A binder at this site on the repressor LexA of Enterobacteriaceae has to cover a patch of leucine, isoleucine and phenylalanine side chains while accommodating the arginines and carboxylates among them. Nonpolar surface gains from being buried, whereas a charge taken out of water needs a partner.

The target sequence is METIKKLTARQQEVLDLVADYIADHGFPPTIYELSGLMGCRSPNAANDHLRALQRKGAITITPGVSRGITITGQSVEDEAIALIRALLNGDDQARENAIAFLEMRGVEL

The starting minibinder is MSESERNAARIQRALDELVSRHRSGDPLRSPEEATEAPRELFGDGEISERRFELYSEAFRLVFELAKSGDEETLRLAKLVFGALIRALA

Here is the predicted structure of the unmutated complex.
Amino acid sequence: METIKKLTARQQEVLDLVADYIADHGFPPTIYELSGLMGCRSPNAANDHLRALQRKGAITITPGVSRGITITGQSVEDEAIALIRALLNGDDQARENAIAFLEMRGVEL
Amino acid sequence: MSESERNAARIQRALDELVSRHRSGDPLRSPEEATEAPRELFGDGEISERRFELYSEAFRLVFELAKSGDEETLRLAKLVFGALIRALA
Repeated sequence: METIKKLTARQQEVLDLVADYIADHGFPPTIYELSGLMGCRSPNAANDHLRALQRKGAITITPGVSRGITITGQSVEDEAIALIRALLNGDDQARENAIAFLEMRGVEL
Repeated sequence: MSESERNAARIQRALDELVSRHRSGDPLRSPEEATEAPRELFGDGEISERRFELYSEAFRLVFELAKSGDEETLRLAKLVFGALIRALA
């Protein structure tokens, strides 16, 4: 089981930039877009930060996909919050969706 | 037990206690105290502000369900919350 290690302040800042971009656009930034957000002169610097985040388990980078950055647990986080909110609101299929989410994660009952 | 697993267990216990007290007719004195529980459980810099916001929102939603939701709906919400904290731990 992967353990997320404590991030440095700079690493947390980079992770927050990726998370904010996803929240605003619905998809992750490219490395070029991230380098611009970080104020870096080169995508290599952004890539080095991304590799560090991946080594610490904060992200996963899908090879061959230009927008392949996935924040570890963020899609799970957003889905879980949305499911709990749907349960509170009484949305159609809220219980069915929650059960499916739990079954996918091996949660019994 | 790792520090992350210990923290996950602490936040799960805090949620269970909140729900139990509310259901027994002895709710927290302030709803904001319930939503502050994640801040009280973690020291400076142990979790990011984003994780704190997510945990606080989850606490708020489950607290509202404990007030107004039926038992099955609340049970599902607590299970989803538990899966969230294990995924983040």

The binder meets the target mainly through its third and fourth helices. All structures and effects here come from computation, not experiment. Each design is built on the current lead, initially the starting sequence, and its mutations are kept only if it takes the lead.

The first design is G45V+L76R. Binder Gly45, in a loop, grazes target Lys6, while Leu76 in helix 4 rests against target Arg95 and Ile99. The pair is flagged as probably far looser than the current lead, and the model cannot place it reliably. Repulsion between the new arginine and target Arg95 is plausible, but the loop may also need its glycine.

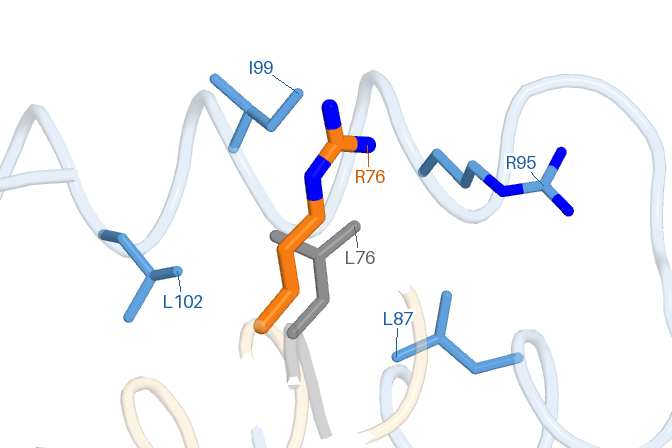
L76R is overlaid on the earlier pose, with the old side chain gray, the new one orange, and target Leu87, Arg95, Ile99 and Leu102 blue. In every panel, a dashed line is a polar contact in that particular model; a bond that most other predictions lack is treated as absent in the text.

P38A replaces a helix 2 proline that has no stable contact with the target. Against the current lead, this variant roughly ties on predicted affinity. The alanine makes no contact either, although binder Arg50 trades its salt bridge to target Asp78 for packing against Gln74.

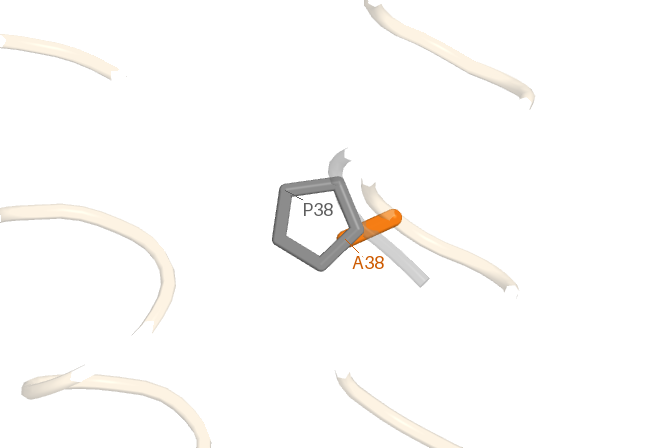
P38A is shown with the old binder overlaid on the new pose and no target residue nearby.

R51M+E57D+A58F+L61F reworks helix 3. Binder Arg51 and Ala58 brush target Glu77 and Ile81, respectively. Glu57 lies on target Ile81 and pairs with Arg85, and binder Leu61 covers target Ile84 and Arg85. From what the model says, the combination likely diminishes binding. Both phenylalanines reach target Ile84, and Phe61 also meets target Leu88, but Met51 and Asp57 hold nothing. Aspartate may be too short to keep the salt bridge, though its effect is not isolated.

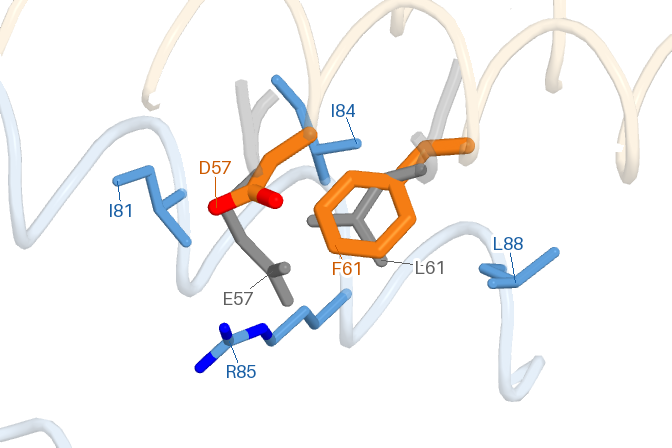
L61F and E57D are shown beside target Ile81, Ile84, Arg85 and Leu88.

In L54F+L65K+R86W+A89N, binder Leu54 starts against target Glu77, and Leu65 against target Leu87 and Leu88. Binder Arg86 skims target Val107, and Ala89 has no partner. Under these mutations, predicted affinity falls sharply, and no dependable pose emerges. A lysine facing two leucines is one suspect, and the added aromatic bulk is another.

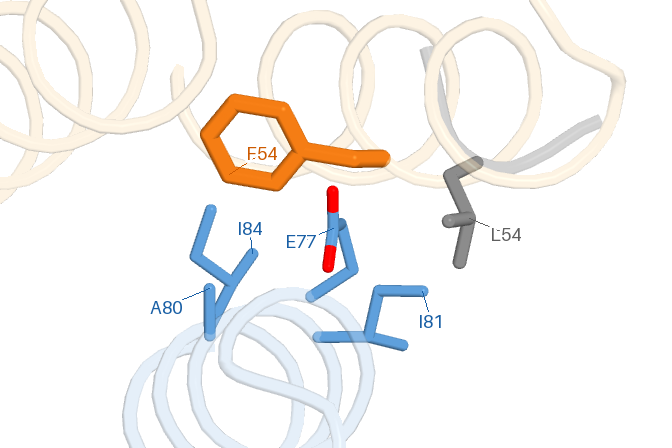
L54F is shown with target Glu77, Ala80, Ile81 and Ile84.

S48E+L76I+A77W+F81M changes binder Leu76, which lies on target Arg95 and Ile99, and three glancing contacts: Ser48 with target Gln12, Ala77 with target Ile84 and Leu87, and Phe81 with target Ile84. The model flags this design as probably much looser. With no trustworthy pose the cause is uncertain, but tryptophan may not fit where alanine sat.

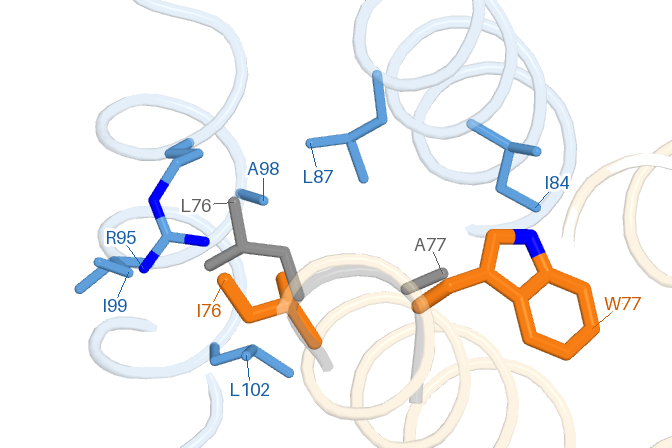
L76I and A77W appear among target Ile84, Leu87, Arg95, Ala98, Ile99 and Leu102.

L76D puts a carboxylate in place of that same leucine on target Arg95 and Ile99. The variant wins on predicted affinity and becomes the current lead. Asp76 forms a salt bridge with target Arg95 and touches Leu87, while binder Asp70 and Thr73 give up their bonds to that arginine. Binder Val80 gains target Ala98, and Phe81 settles on target Ile84, so both charge pairing and closer packing may contribute.

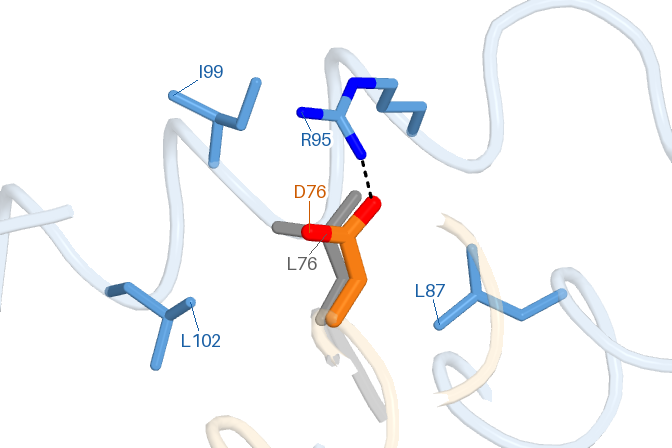
L76D is shown with target Leu87, Arg95, Ile99 and Leu102.

L65I+G69Q alters the helix 3 leucine on target Leu87 and Leu88, along with a loop glycine that has no lasting contact. According to the model, the pair likely enhances binding, and both mutations are carried forward. Ile65 keeps only target Leu88, and Gln69 finds no steady partner here, so the contacts do not explain the gain.

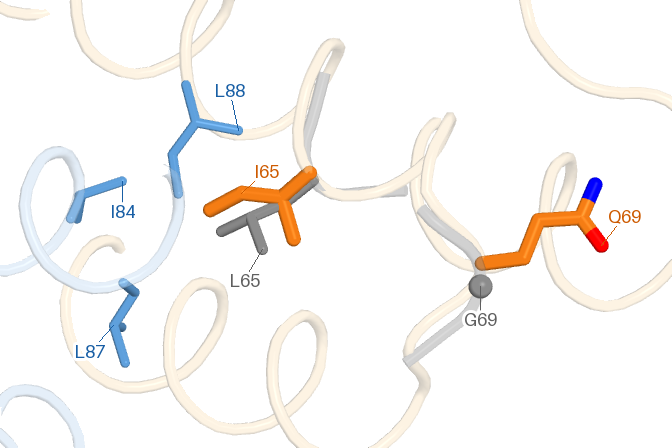
L65I and G69Q are shown with target Ile84, Leu87 and Leu88.

S68T+D76L changes an unengaged helix 3 serine and the aspartate that touches target Leu87 and pairs with Arg95. Under these mutations, computed affinity goes down. Thr68 grazes target Leu88, Leu76 returns to target Arg95 and Ile99, and binder Asp70 and Thr73 recover their bonds to the arginine. These may not repay the lost salt bridge, although the threonine could share the blame.

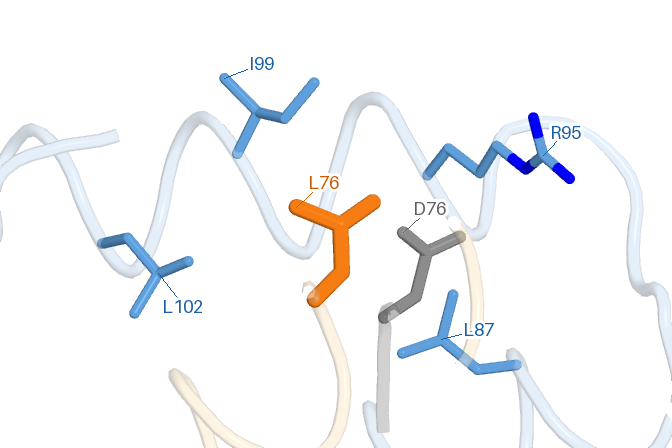
D76L is shown near target Leu87, Arg95, Ile99 and Leu102, with the old binder overlaid on the new pose.

D76I removes the same aspartate from target Leu87 and Arg95, with no other change. It is flagged as probably looser than the current lead in the model. Ile76 meets target Arg95 and Ile99, but binder Val80 loses target Leu83 and Ala98. The branched side chain may disturb nearby packing as well as removing a charge pair.

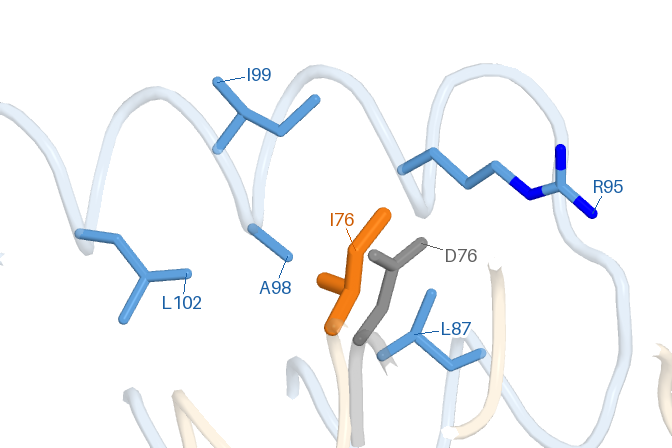
D76I appears with target Leu87, Arg95, Ala98, Ile99 and Leu102.

In N7A+A58G+K67R+D76L, binder Asn7 and Lys67 have no stable contacts, Ala58 brushes target Ile81 and Ile84, and Asp76 holds target Leu87 and Arg95. Against the current lead, this variant wins on predicted affinity, so all four mutations are kept. Leu76 again lies on target Arg95 and Ile99, with binder Asp70 and Thr73 bonding to the arginine. Gly58 only skims target Ile81, and Ala7 and Arg67 stay free. D76L was also part of a losing design, which suggests that its companions matter, though the contacts do not show how.

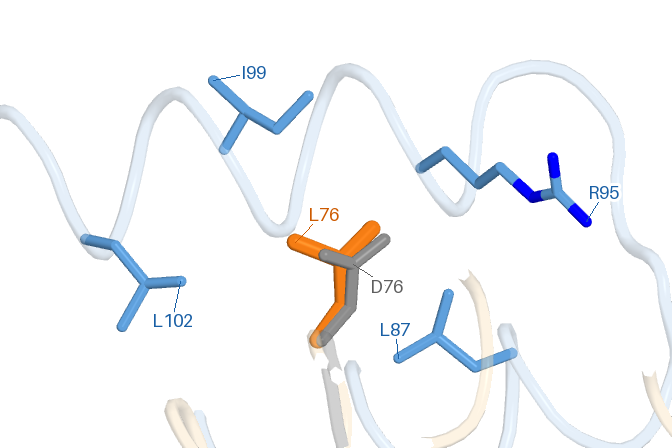
D76L is drawn beside target Leu87, Arg95, Ile99 and Leu102, with the old binder placed on the new pose.

Q12R+G58A+I65L+L76D changes the binder's free Gln12 in helix 1, Gly58 near target Ile81, Ile65 on target Leu88, and Leu76 on target Arg95 and Ile99. The model says this set likely diminishes binding. Arg12 stays free, Ala58 brushes target Ile81 and Ile84, and Leu65 regains target Leu87. Binder Asp76 and Glu72 both pair with target Arg95, but binder Arg75 now lies near that positive charge and Leu84 loses target Ile81. Extra salt bridges evidently need not improve an interface.

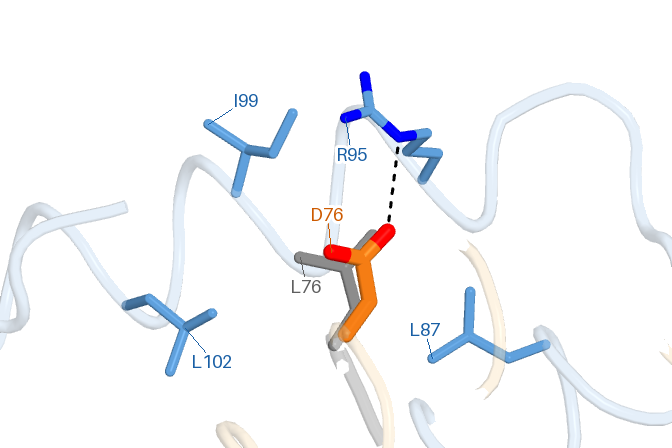
L76D is drawn among target Leu87, Arg95, Ile99 and Leu102.

R51T+I65V replaces binder Arg51, which now hydrogen-bonds to target Gln12 and pairs with Asp16, and Ile65, which rests on target Leu88. Under this pair, predicted affinity holds about steady. Thr51 drops both polar contacts, while Val65 keeps target Leu88, suggesting that a smaller aliphatic group can serve there.

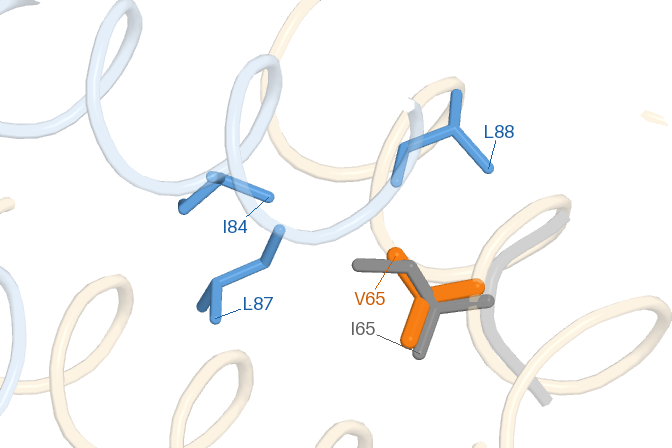
I65V is shown with target Ile84, Leu87 and Leu88.

P38A is tried again on the current lead, where the proline still has no stable target contact. The prediction flags it as probably far looser. Ala38 has no contact either, so the interface offers no explanation. An effect on the binder's fold is possible, but it would have to depend on the surrounding sequence, since the same mutation was neutral earlier.

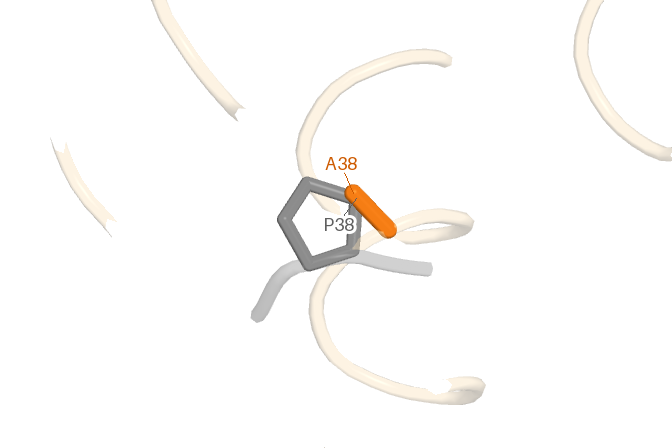
P38A is drawn with the old binder placed on the new pose and no target residue in range.

E3A removes a helix 1 glutamate that does not engage the target. Against the current lead, the variant about ties on modelled affinity. Ala3 is equally uninvolved, as fits a position away from the interface.

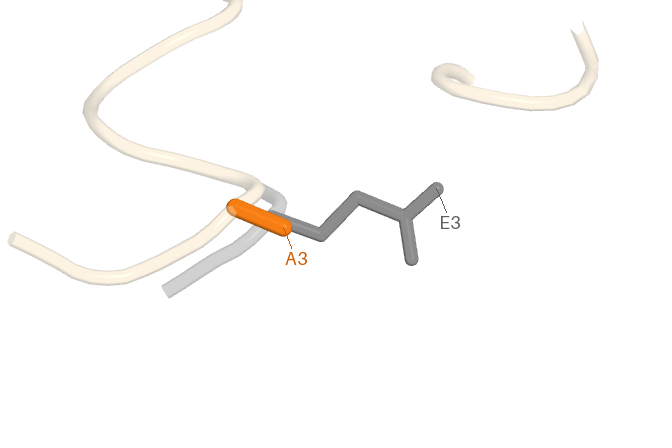
E3A is shown with no target residue close enough to draw.

R51Q changes only the binder arginine that bonds to target Gln12 and Asp16. From what the model says, it likely has little effect on binding. Gln51 keeps neither bond. Together with the threonine result, this suggests that these peripheral contacts are worth little more than contact with water.

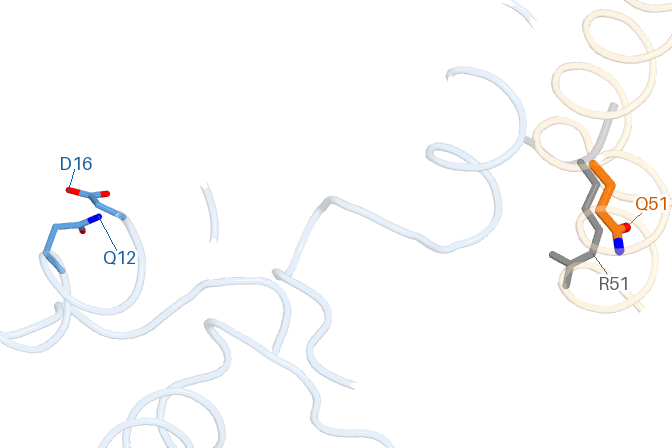
R51Q is shown with target Gln12 and Asp16.

M1Q+L84F alters the binder's free first residue and Leu84 in helix 4, which sits on target Glu77 and Ile81. Under these mutations, expected affinity drops steeply. Gln1 stays free, while Phe84 touches target Glu77 and Ala80. Binder Ala83 loses target Phe101, and binder Arg60 approaches target Arg85, a like charge. The larger ring may shift the helix, though it is not tested alone.

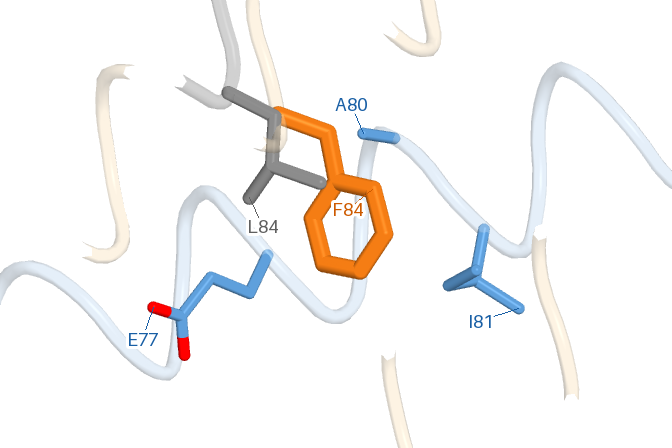
L84F appears with target Glu77, Ala80 and Ile81.

D70P replaces the binder's loop aspartate that pairs with target Arg95. It is flagged as probably indistinguishable from the current lead in predicted affinity. Pro70 has no partner and binder Thr73 loses its hydrogen bond to the arginine, but Leu76 gains target Leu87, which may compensate.

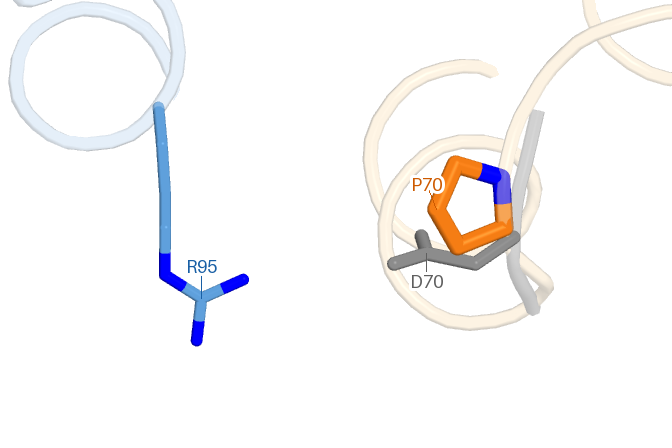
D70P is shown with target Arg95.

The best design overall is N7A+A58G+L65I+K67R+G69Q, with position 76 back at its original leucine. It is predicted to bind far better than the start, and its interface is modelled with confidence.

Its sequence is MSESERAAARIQRALDELVSRHRSGDPLRSPEEATEAPRELFGDGEISERRFELYSEGFRLVFEIARSQDEETLRLAKLVFGALIRALA

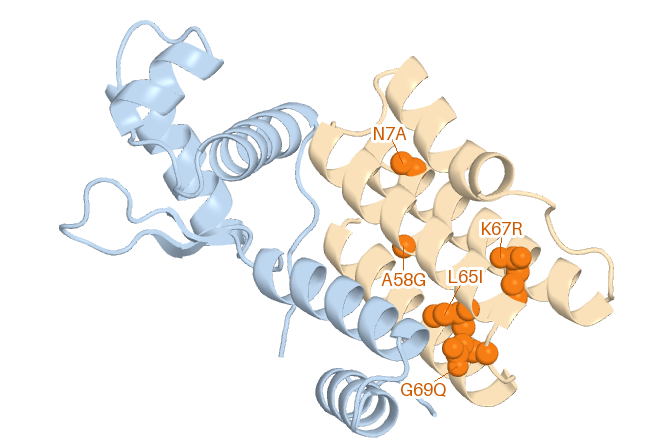
The final complex has the target in pale blue and the binder in pale orange, with side chains that differ from the start as orange spheres.

The predictions favor a nonpolar core of moderately sized side chains on binder helices 3 and 4. Val80 is central, touching target Ala80, Leu83, Ile84, Phe101 and Leu102, with binder Leu79, Phe81, Ala83 and Leu84 around it. On helix 3, Leu61 covers target Ile84, and isoleucine or perhaps valine at 65 meets target Leu88, whose backbone also hydrogen-bonds to binder Gln69 in the final model.

The favored designs also give the target's arginines acidic partners: binder Glu57 for Arg85, and for Arg95 either binder Asp76 or Asp70 alongside Leu76. The Asp70 bridge appears dispensable, however, as do the bonds made by binder Arg51. The predictions disfavor isoleucine at binder position 76 and, in the final sequence, alanine in place of Pro38. On the weaker evidence of combined mutations, they also argue against positive charge at 65 or 76, a shorter acid at 57, and aromatic bulk at 54, 58, 61, 77 or 84.